Antibody Fv designs against a betaproteobacterial histone H1

The binder, an antibody Fv, covers a mostly helical surface of histone H1 from Betaproteobacteria, rich in glutamate and lysine. All structures and binding effects described here are computational predictions, not measurements.

Target sequence: MSHHDKLLEALETYKAENEKFQVKGVKASAARARKALQEIAGSCKERRKEITAEKESREGAGAGMSQDAARHAHVRK

Starting design: VH: QVQLQQSGAEVKKPGESLKISCEASGYLFKTAYIGWVRQMPGKGLEWMGIIDPADSDTRYSPPFQGQVTITADRSITTAYLEWSSLKASDTAMYYCARHTFDLEGKAEEPWGQGTLVTVSS VL: DIQMTQSPDSLAVSLGERATINCESSQTLYNENVKKNFLAWYQQKPGQPPKLLISWASIRASGVPDRFSGSGSGTSFTLTISSLQAEDVAVYYCQQYYGDPFTFGQGTRLEIK

In silico complex, binder last:
């Protein structure tokens, strides 16, 4: 499961547990809401790393490697 | 598309055990309560109890406390209603329902299609 | 337990007219912290499971026509159908989720006059 999916799942969990706590005062929901907030924070950090790595990979591949490689291959032939 | 799918109709004799199921889909199962509601023939709706699938915390309405068991299995996103020994007075339609405390009122709160349980000698 | 009492038990209304169903609770359903009434309305057509119409006393559930509206606060609540249609023939239930256990009203049968 990607950090994108982890982030969205943790957010859904946080919303639900926060509502249970706010509305009914369920103590276990307070603890689960706090844990979901920790997971959101961690997932945010990790997702930022994933986006940077994907951006760099796309820039390396898109910036000319496929076009330049194709031109160089034709020249040799 | 939040959906609840219940197991099929049952015909039983007094004293037999029974476990009926409610399979949930379309949402993160642990985030919403599942409740069970009885409707006796020609009668209104009665809340039997609810379960929080997040930790299996279960609350029963007094007439049903000790009479049925409500459980949930998160690995197959399914809630259950179980009798260890059925009585003729258990003849009814049984619904499961998803319940949330979404203050905006936008969460889907569907009901299952119902499971008819008939208990007769 | 919080007792929920509906009135009337049955109601006949002409097509296109206004239908009004009342629900009274034995204690307040208003929560000061969230500033909401813990009251829902359900519709049950013959042979079908109940369907949520209104939550928090006045908020229509998704897909519910705007001719359905809920009002009231505290212990007294009303479901109004502003222009009755044939498909609105059903039994209507109020339900509180303020206390444990949740409880339903006895139901109100709505028919076309």
């Amino acid at each position: 499961m990607s950090h994108h999916d982890k982030l969205l799942e943790a957010l859904e969990t946080y919303k639900a547990e926060n509502e249970k706590f706010q509305v009914k005062g369920v103590k276990a929901s307070a603890a689960r809401a706090r844990k979901a907030l920790q997971e959101i924070a961690g997932s945010c950090k990790e997702r930022r790393k994933e986006i940077t790595a994907e951006k760099e990979s796309r820039e390396g591949a898109g910036a000319g490697m496929s076009q330049d490689a194709a031109r160089h291959a034709h020249v040799r032939k | 598309q939040v959906q609840l799918q219940q197991s099929g109709a049952e015909v039983k004799k007094p004293g037999e055990s029974l476990k009926i199921s409610c399979e949930a889909s379309g949402y993160l199962f642990k985030t919403a309560y599942i409740g069970w509601v009885r409707q006796m023939p020609g009668k209104g709706l009665e809340w039997m109890g609810i379960i929080d699938p997040a930790d299996s915390d279960t609350r029963y309405s007094p007439p049903f406390q000790g009479q049925v068991t409500i459980t949930a299995d998160r690995s197959i996103t399914t809630a259950y209603l179980e009798w260890s020994s059925l009585k003729a007075s258990d003849t009814a339609m049984y619904y499961c329902a998803r319940h949330t405390f979404d203050l905006e009122g936008k969460a889907e709160e569907p009901w299952g299609q119902g499971t008819l349980v008939t208990v007769s000698s | 337990d919080i007792q929920m009492t509906q009135s009337p038990d049955s109601l006949a209304v002409s097509l296109g007219e206004r239908a009004t169903i009342n629900c009274e609770s034995s204690q307040t359903l208003y929560n000061e912290n969230v500033k909401k009434n813990f009251l829902a309305w359900y519709q049950q057509k013959p042979g079908q499971p109940p369907k949520l119409l209104i939550s928090w006393a006045s908020i229509r559930a998704s897909g519910v026509p705007d001719r359905f509206s809920g009002s009231g606060s505290g212990t007294s609540f009303t479901l109004t159908i502003s222009s009755l249609q044939a498909e609105d023939v059903a039994v209507y239930y109020c339900q509180q989720y303020y206390g444990d256990p949740f409880t339903f009203g006895q139901g109100t049968r709505l028919e076309i006059k």

Numbering is sequential along each chain. Initially, VH lies along the target helix from Glu9 to Lys24 and reaches Arg32, while VL meets target Val23 and Lys24. Each design is compared with the reference, the best design so far, and its mutations carry forward only if it becomes the new reference.

1. VH Lys30→Leu + VL Asn31→Leu comes out far behind in the prediction. In the reference, CDR-H1 Lys30 grazes target Thr13, Glu17 and Lys20, and CDR-L1 Asn31 grazes target Val23. Leucines may suit these polar rim positions poorly, but the new complex is too uncertain to show why.

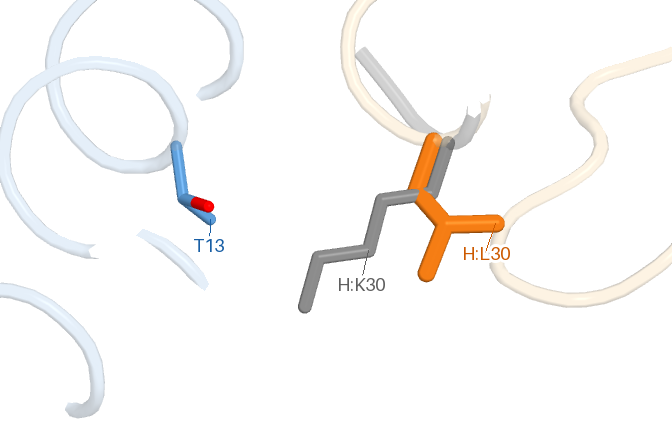
VH Lys30→Leu near target Thr13, overlaid on the reference pose, with the old side chain gray, the new one orange and target residues blue. These views use one predicted model apiece and draw its polar contacts as dashes; some don't hold up in repeat predictions, and the text doesn't count them.

2. VH Asp102→Asn + VL Val34→Met is a predicted gain and becomes the reference. In CDR-H3, Asp102 sits near the like charge of target Glu19; neutral Asn makes a backbone hydrogen bond to that residue, as VH Phe101 and Leu103 now do too. CDR-L1 Met34 keeps the contact with target Val23. Relief of repulsion plausibly helps in this setting, though neither mutation is isolated.

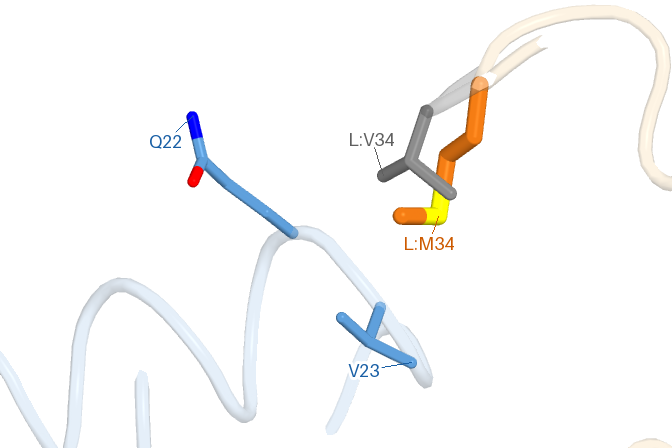
VL Val34→Met beside target Gln22 and Val23.

3. VH Phe101→Pro + VH Asn102→Pro is computed to be strongly unfavorable. Phe101 normally rests against target Glu19, Val23 and Lys24, and both positions make backbone hydrogen bonds to Glu19. Proline lacks a backbone NH and constrains the loop, which may explain why no reliable placement emerges.

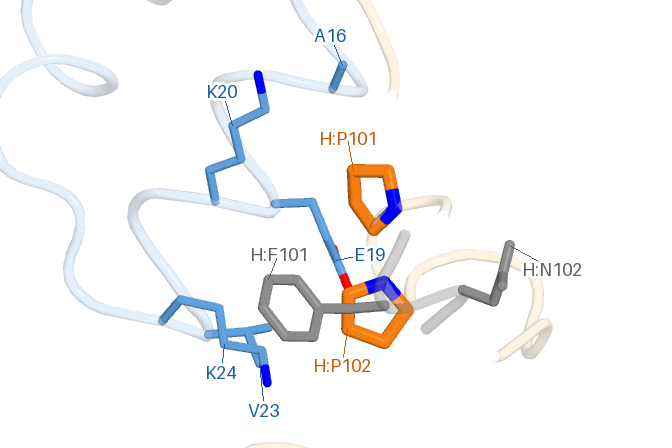
VH Phe101→Pro + VH Asn102→Pro with target Glu19, Lys20, Val23 and Lys24.

4. VH Tyr33→Gln + VH Thr100→Lys gives a large predicted loss and an unresolved binding mode. Gln removes the CDR-H1 ring that lies against target Lys20. CDR-H3 Thr100 only brushes target Glu19, and any attraction from a lysine there appears insufficient to compensate.

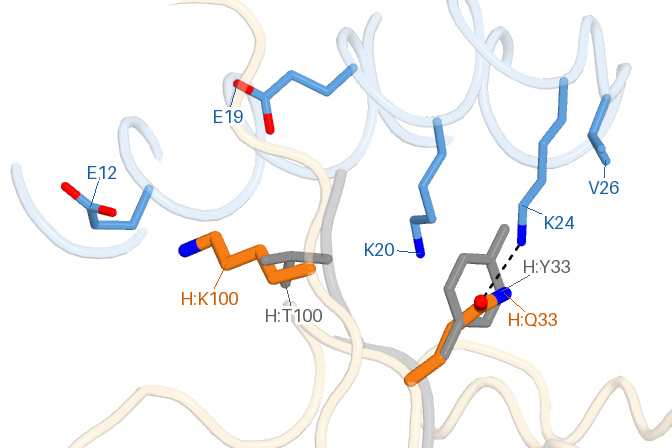
VH Tyr33→Gln + VH Thr100→Lys near target Glu19 and Lys20.

5. VH Asn102→Asp + VL Ala61→Gln + VL Gly99→Ser falls far behind in the prediction. Asp returns a negative charge near target Glu19, and Ser may restrict the CDR-L3 backbone beside target Lys24. CDR-L2 Ala61 has no lasting target contact. Without a dependable model of the complex, the cause stays open.

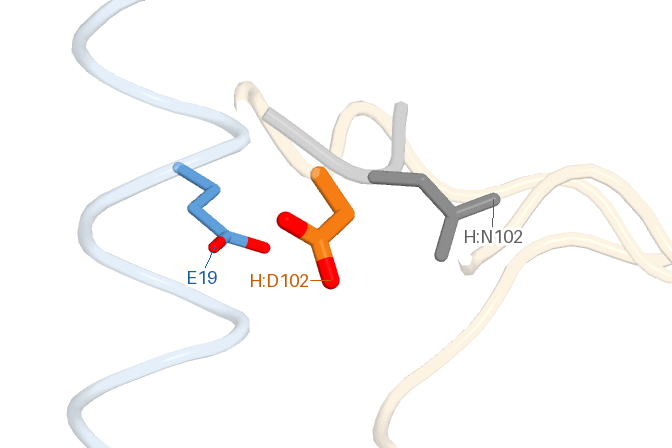
VH Asn102→Asp next to target Glu19.

6. VH Leu28→Ser + VL Tyr97→His + VL Tyr98→Phe is computed to be very unfavorable, leaving the Fv's position uncertain. Ser shortens the CDR-H1 side chain that lies against target Glu9 and Glu12. Both CDR-L3 tyrosines bond to target Lys24 through backbone, so any harm from replacing them is probably indirect.

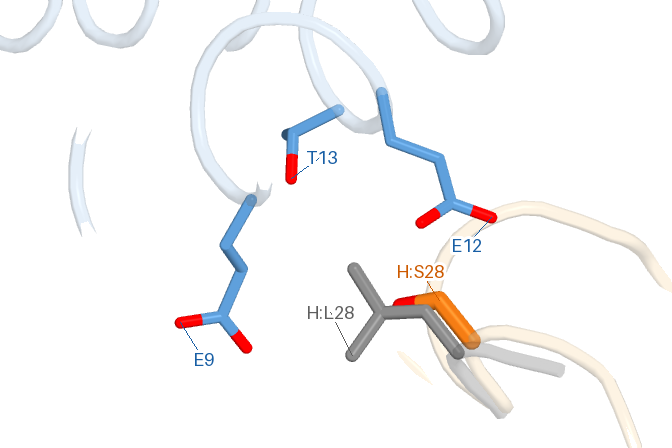
VH Leu28→Ser on the reference pose, with target Glu9, Glu12 and Thr13.

7. VH Leu28→His + VH Phe101→Arg brings a large predicted loss. Both original side chains provide nonpolar contact, Leu28 with target Glu9 and Glu12, and Phe101 around target Val23. Arg could pair with target Glu19 but might also repel nearby lysines; no trustworthy pose settles the matter.

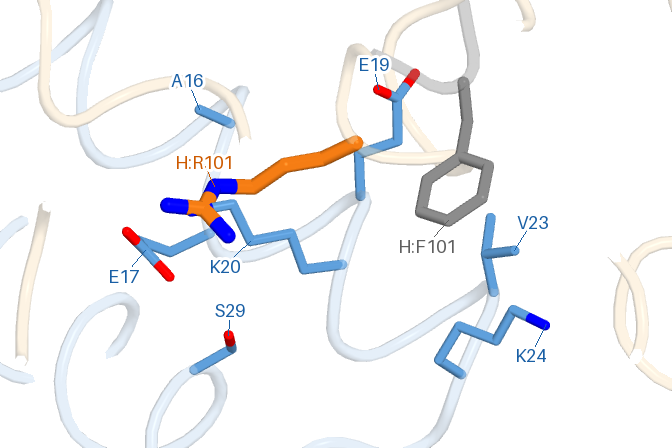
VH Phe101→Arg on the reference pose, among target Glu19, Lys20, Val23 and Lys24.

8. VH Asn102→Asp + VL Tyr98→Leu ends far behind in the prediction, with no clear binding mode. The acid again replaces a neutral neighbor of target Glu19, while Leu removes a ring that may support the CDR-L3 backbone at target Lys24. Either could be responsible.

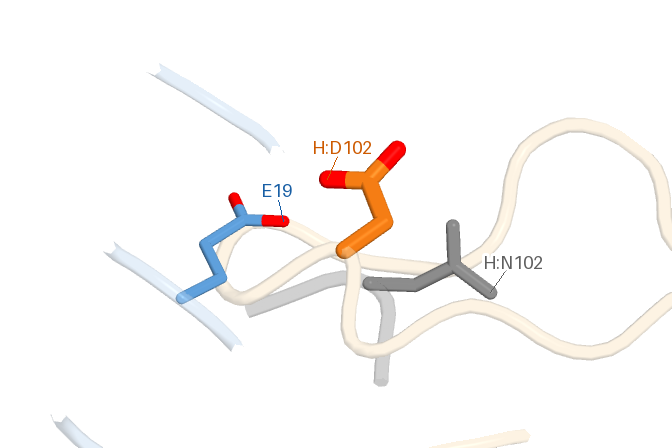
VH Asn102→Asp and target Glu19.

9. VL Phe38→Leu + VL Tyr97→Phe comes out ahead in the prediction and is the new reference. CDR-L1 Leu38 still touches target Val23, and Phe97 retains the backbone hydrogen bond to target Lys24. VH Phe101 now reaches target Lys20, VL Met34 reaches target Gln22, and VL Asn31 hydrogen-bonds to the Val23 backbone. The slightly smaller side chains may let the loops settle closer.

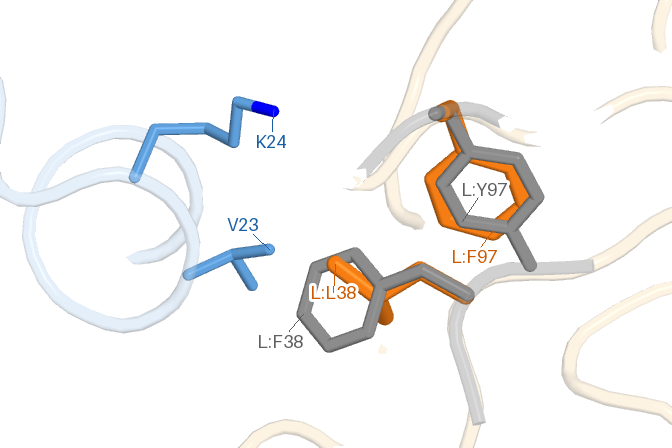
VL Phe38→Leu + VL Tyr97→Phe with target Val23 and Lys24.

10. For VH Leu28→Pro + VH Phe101→Leu, the predicted loss is large. In the reference, Leu28 touches target Glu9, and Phe101 spans target Glu19, Lys20, Val23 and Lys24. Leucine may be unable to replace that broad, flat ring, although the uncertain complex cannot separate its effect from the proline's.

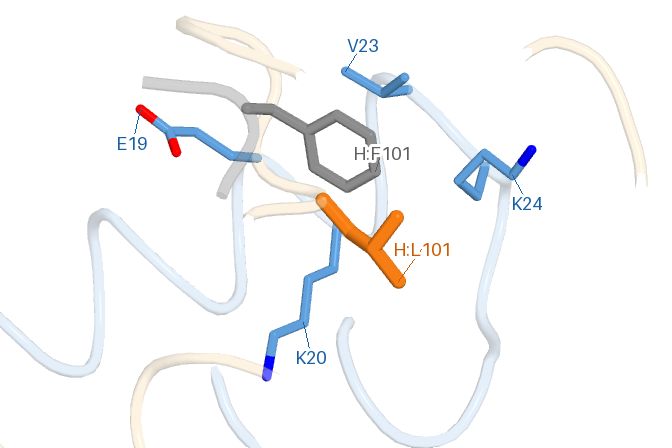
VH Phe101→Leu on the reference pose, facing target Glu19, Lys20, Val23 and Lys24.

11. VH Lys30→Arg + VH Tyr33→Phe + VH Asn102→Ala is computed to be highly unfavorable and yields no credible pose. Arg keeps the rim charge, Phe keeps a ring for target Lys20, and Ala could in principle keep the backbone bond to target Glu19. The old contacts do not explain a loss this size.

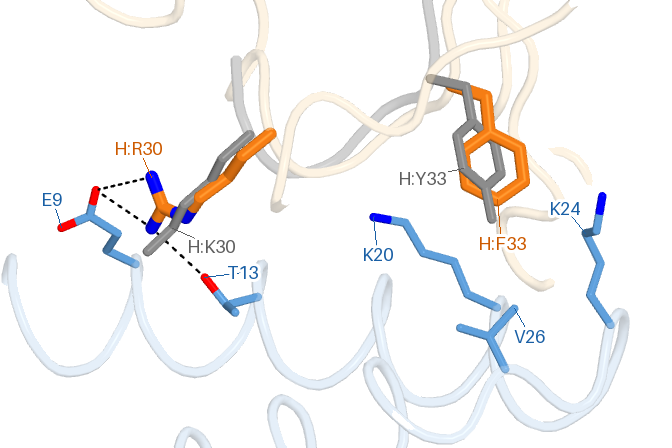
VH Lys30→Arg + VH Tyr33→Phe near target Thr13 and Lys20.

12. VH Asn102→Trp + VL Asn33→Leu lands far behind in the prediction, with the docking unresolved. CDR-L1 Asn33 hydrogen-bonds to both backbone and side chain of target Gln22, which a leucine side chain cannot do. Trp may also crowd CDR-H3 near target Glu19.

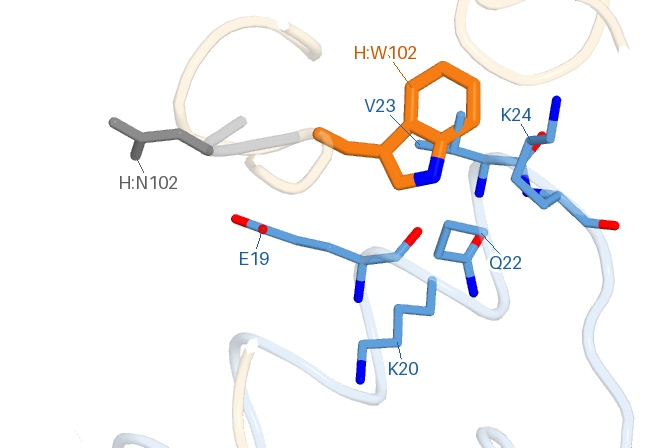
VH Asn102→Trp on the reference pose, near target Glu19, Gln22 and Val23.

13. VH Asp55→Glu + VL Asn31→Leu + VL Asn33→Arg is a large predicted loss. CDR-H2 Glu55 preserves the salt bridge to target Arg32. Leu31 trades a hydrogen bond for nonpolar contact with target Val23; Arg33 bonds to the target backbone at Gln22 and Val23 but gives up the Gln22 side-chain bond. VL Met34 and Leu38 lose Val23, suggesting that the larger residues displace CDR-L1.

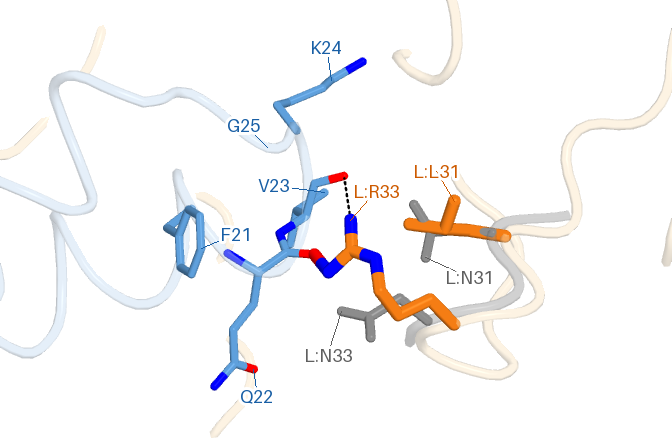
VL Asn31→Leu + VL Asn33→Arg around target Gln22 and Val23.

14. VH Phe101→Ile + VH Leu103→Ala is computed to be markedly unfavorable. Leu103 lies against target Glu19 and Val23, alongside the Phe101 ring. Shrinking both probably strips CDR-H3 of much of its nonpolar contact, and the Fv is no longer placed reliably.

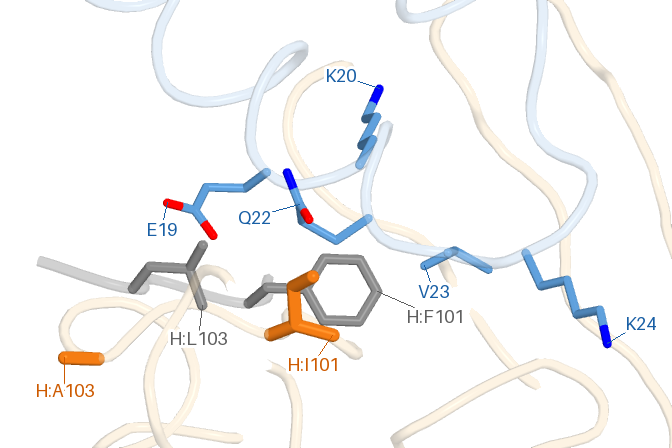
VH Phe101→Ile + VH Leu103→Ala facing target Glu19, Lys20 and Val23.

15. VH Asn102→Asp + VL Met34→Val + VL Pro101→Val is a predicted gain and takes over as the reference. Asp102 remains near target Glu19 but now forms a salt bridge with target Lys15, which may offset the repulsion. Val34 keeps target Gln22 and Val23. CDR-L3 Val101 makes no stable contact, yet neighboring VL Phe102 now meets target Lys24, perhaps because the loop relaxes. The gain comes despite VH Leu103 leaving Glu19 and VH Asp55 fitting less closely against target Arg32.

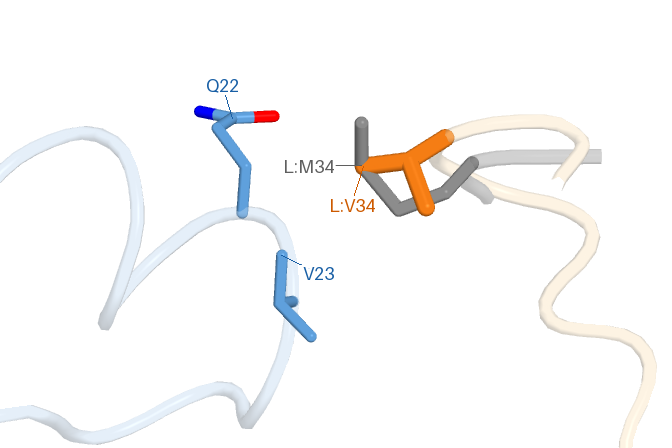
VL Met34→Val beside target Gln22 and Val23.

16. VH Leu28→Pro + VH Tyr33→Phe + VL Phe102→Leu comes out behind in the prediction. Pro28 touches target Glu12 instead of Glu9, Phe33 stays against target Lys20, and VH Lys30 gains a backbone bond to Lys20. VL Leu102 loses the ring's contact with target Lys24, a plausible but unisolated cause.

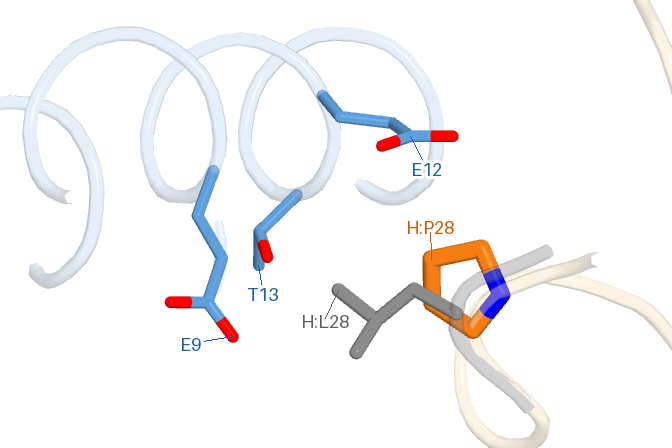
VH Leu28→Pro with target Glu9, Glu12 and Thr13.

17. VH Leu28→Asp + VH Phe101→Tyr produces a large predicted loss and no dependable pose. Asp puts an acid where leucine meets target Glu9. Tyr adds a hydroxyl to the ring lying between target Glu19 and Lys24, where it may lack room or a partner.

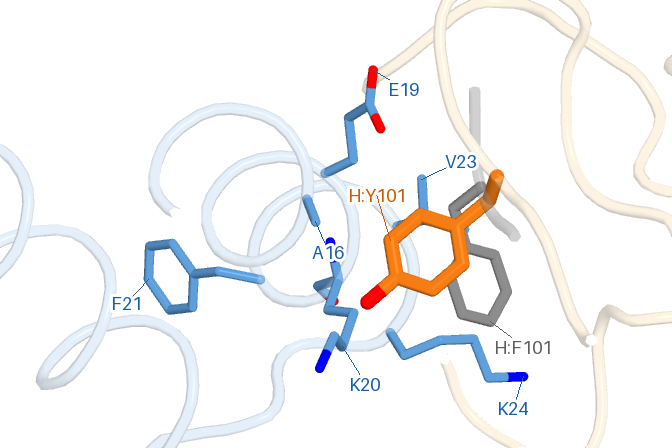
VH Phe101→Tyr on the reference pose, with target Glu19, Lys20, Val23 and Lys24.

Design 15 is the best overall, far ahead of the start in the prediction, with a moderately confident interface. Because it reverses both mutations of design 2, its net changes are VL Phe38→Leu + VL Tyr97→Phe + VL Pro101→Val.

Final design: VH: QVQLQQSGAEVKKPGESLKISCEASGYLFKTAYIGWVRQMPGKGLEWMGIIDPADSDTRYSPPFQGQVTITADRSITTAYLEWSSLKASDTAMYYCARHTFDLEGKAEEPWGQGTLVTVSS VL: DIQMTQSPDSLAVSLGERATINCESSQTLYNENVKKNLLAWYQQKPGQPPKLLISWASIRASGVPDRFSGSGSGTSFTLTISSLQAEDVAVYYCQQFYGDVFTFGQGTRLEIK

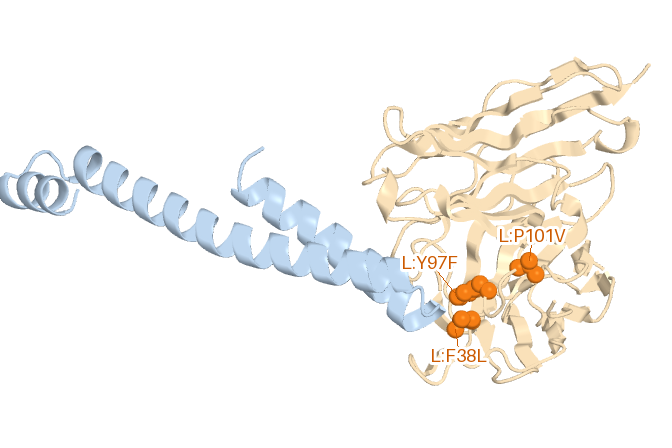
The final complex, with the target pale blue, the binder pale orange and side chains that differ from the start as orange spheres.

The predictions favor nonpolar cover over target Val23 and the carbon chains of Lys20 and Lys24: aromatic rings at VH 33, VH 101 and VL 102, with VL Val34, Leu38 and Trp56 around the valine. They also favor small polar residues, VL Asn31 and Asn33, at target Val23 and Gln22, and a VL 97–99 backbone that hydrogen-bonds to target Lys24. At the edges, the best model has VH Leu28 against target Glu9, VH Asp52 pairing with target Lys20 and Arg32, and VH Asp55 pairing with Arg32. VH 102 depends on context: Asn appears in one predicted gain, and Asp in another, where it reaches target Lys15.

The predictions argue against replacing VH Phe101 or Leu28, enlarging the CDR-L1 asparagines, or putting prolines at VH 101 and 102. Since every design combines mutations, these single-position preferences remain inferences.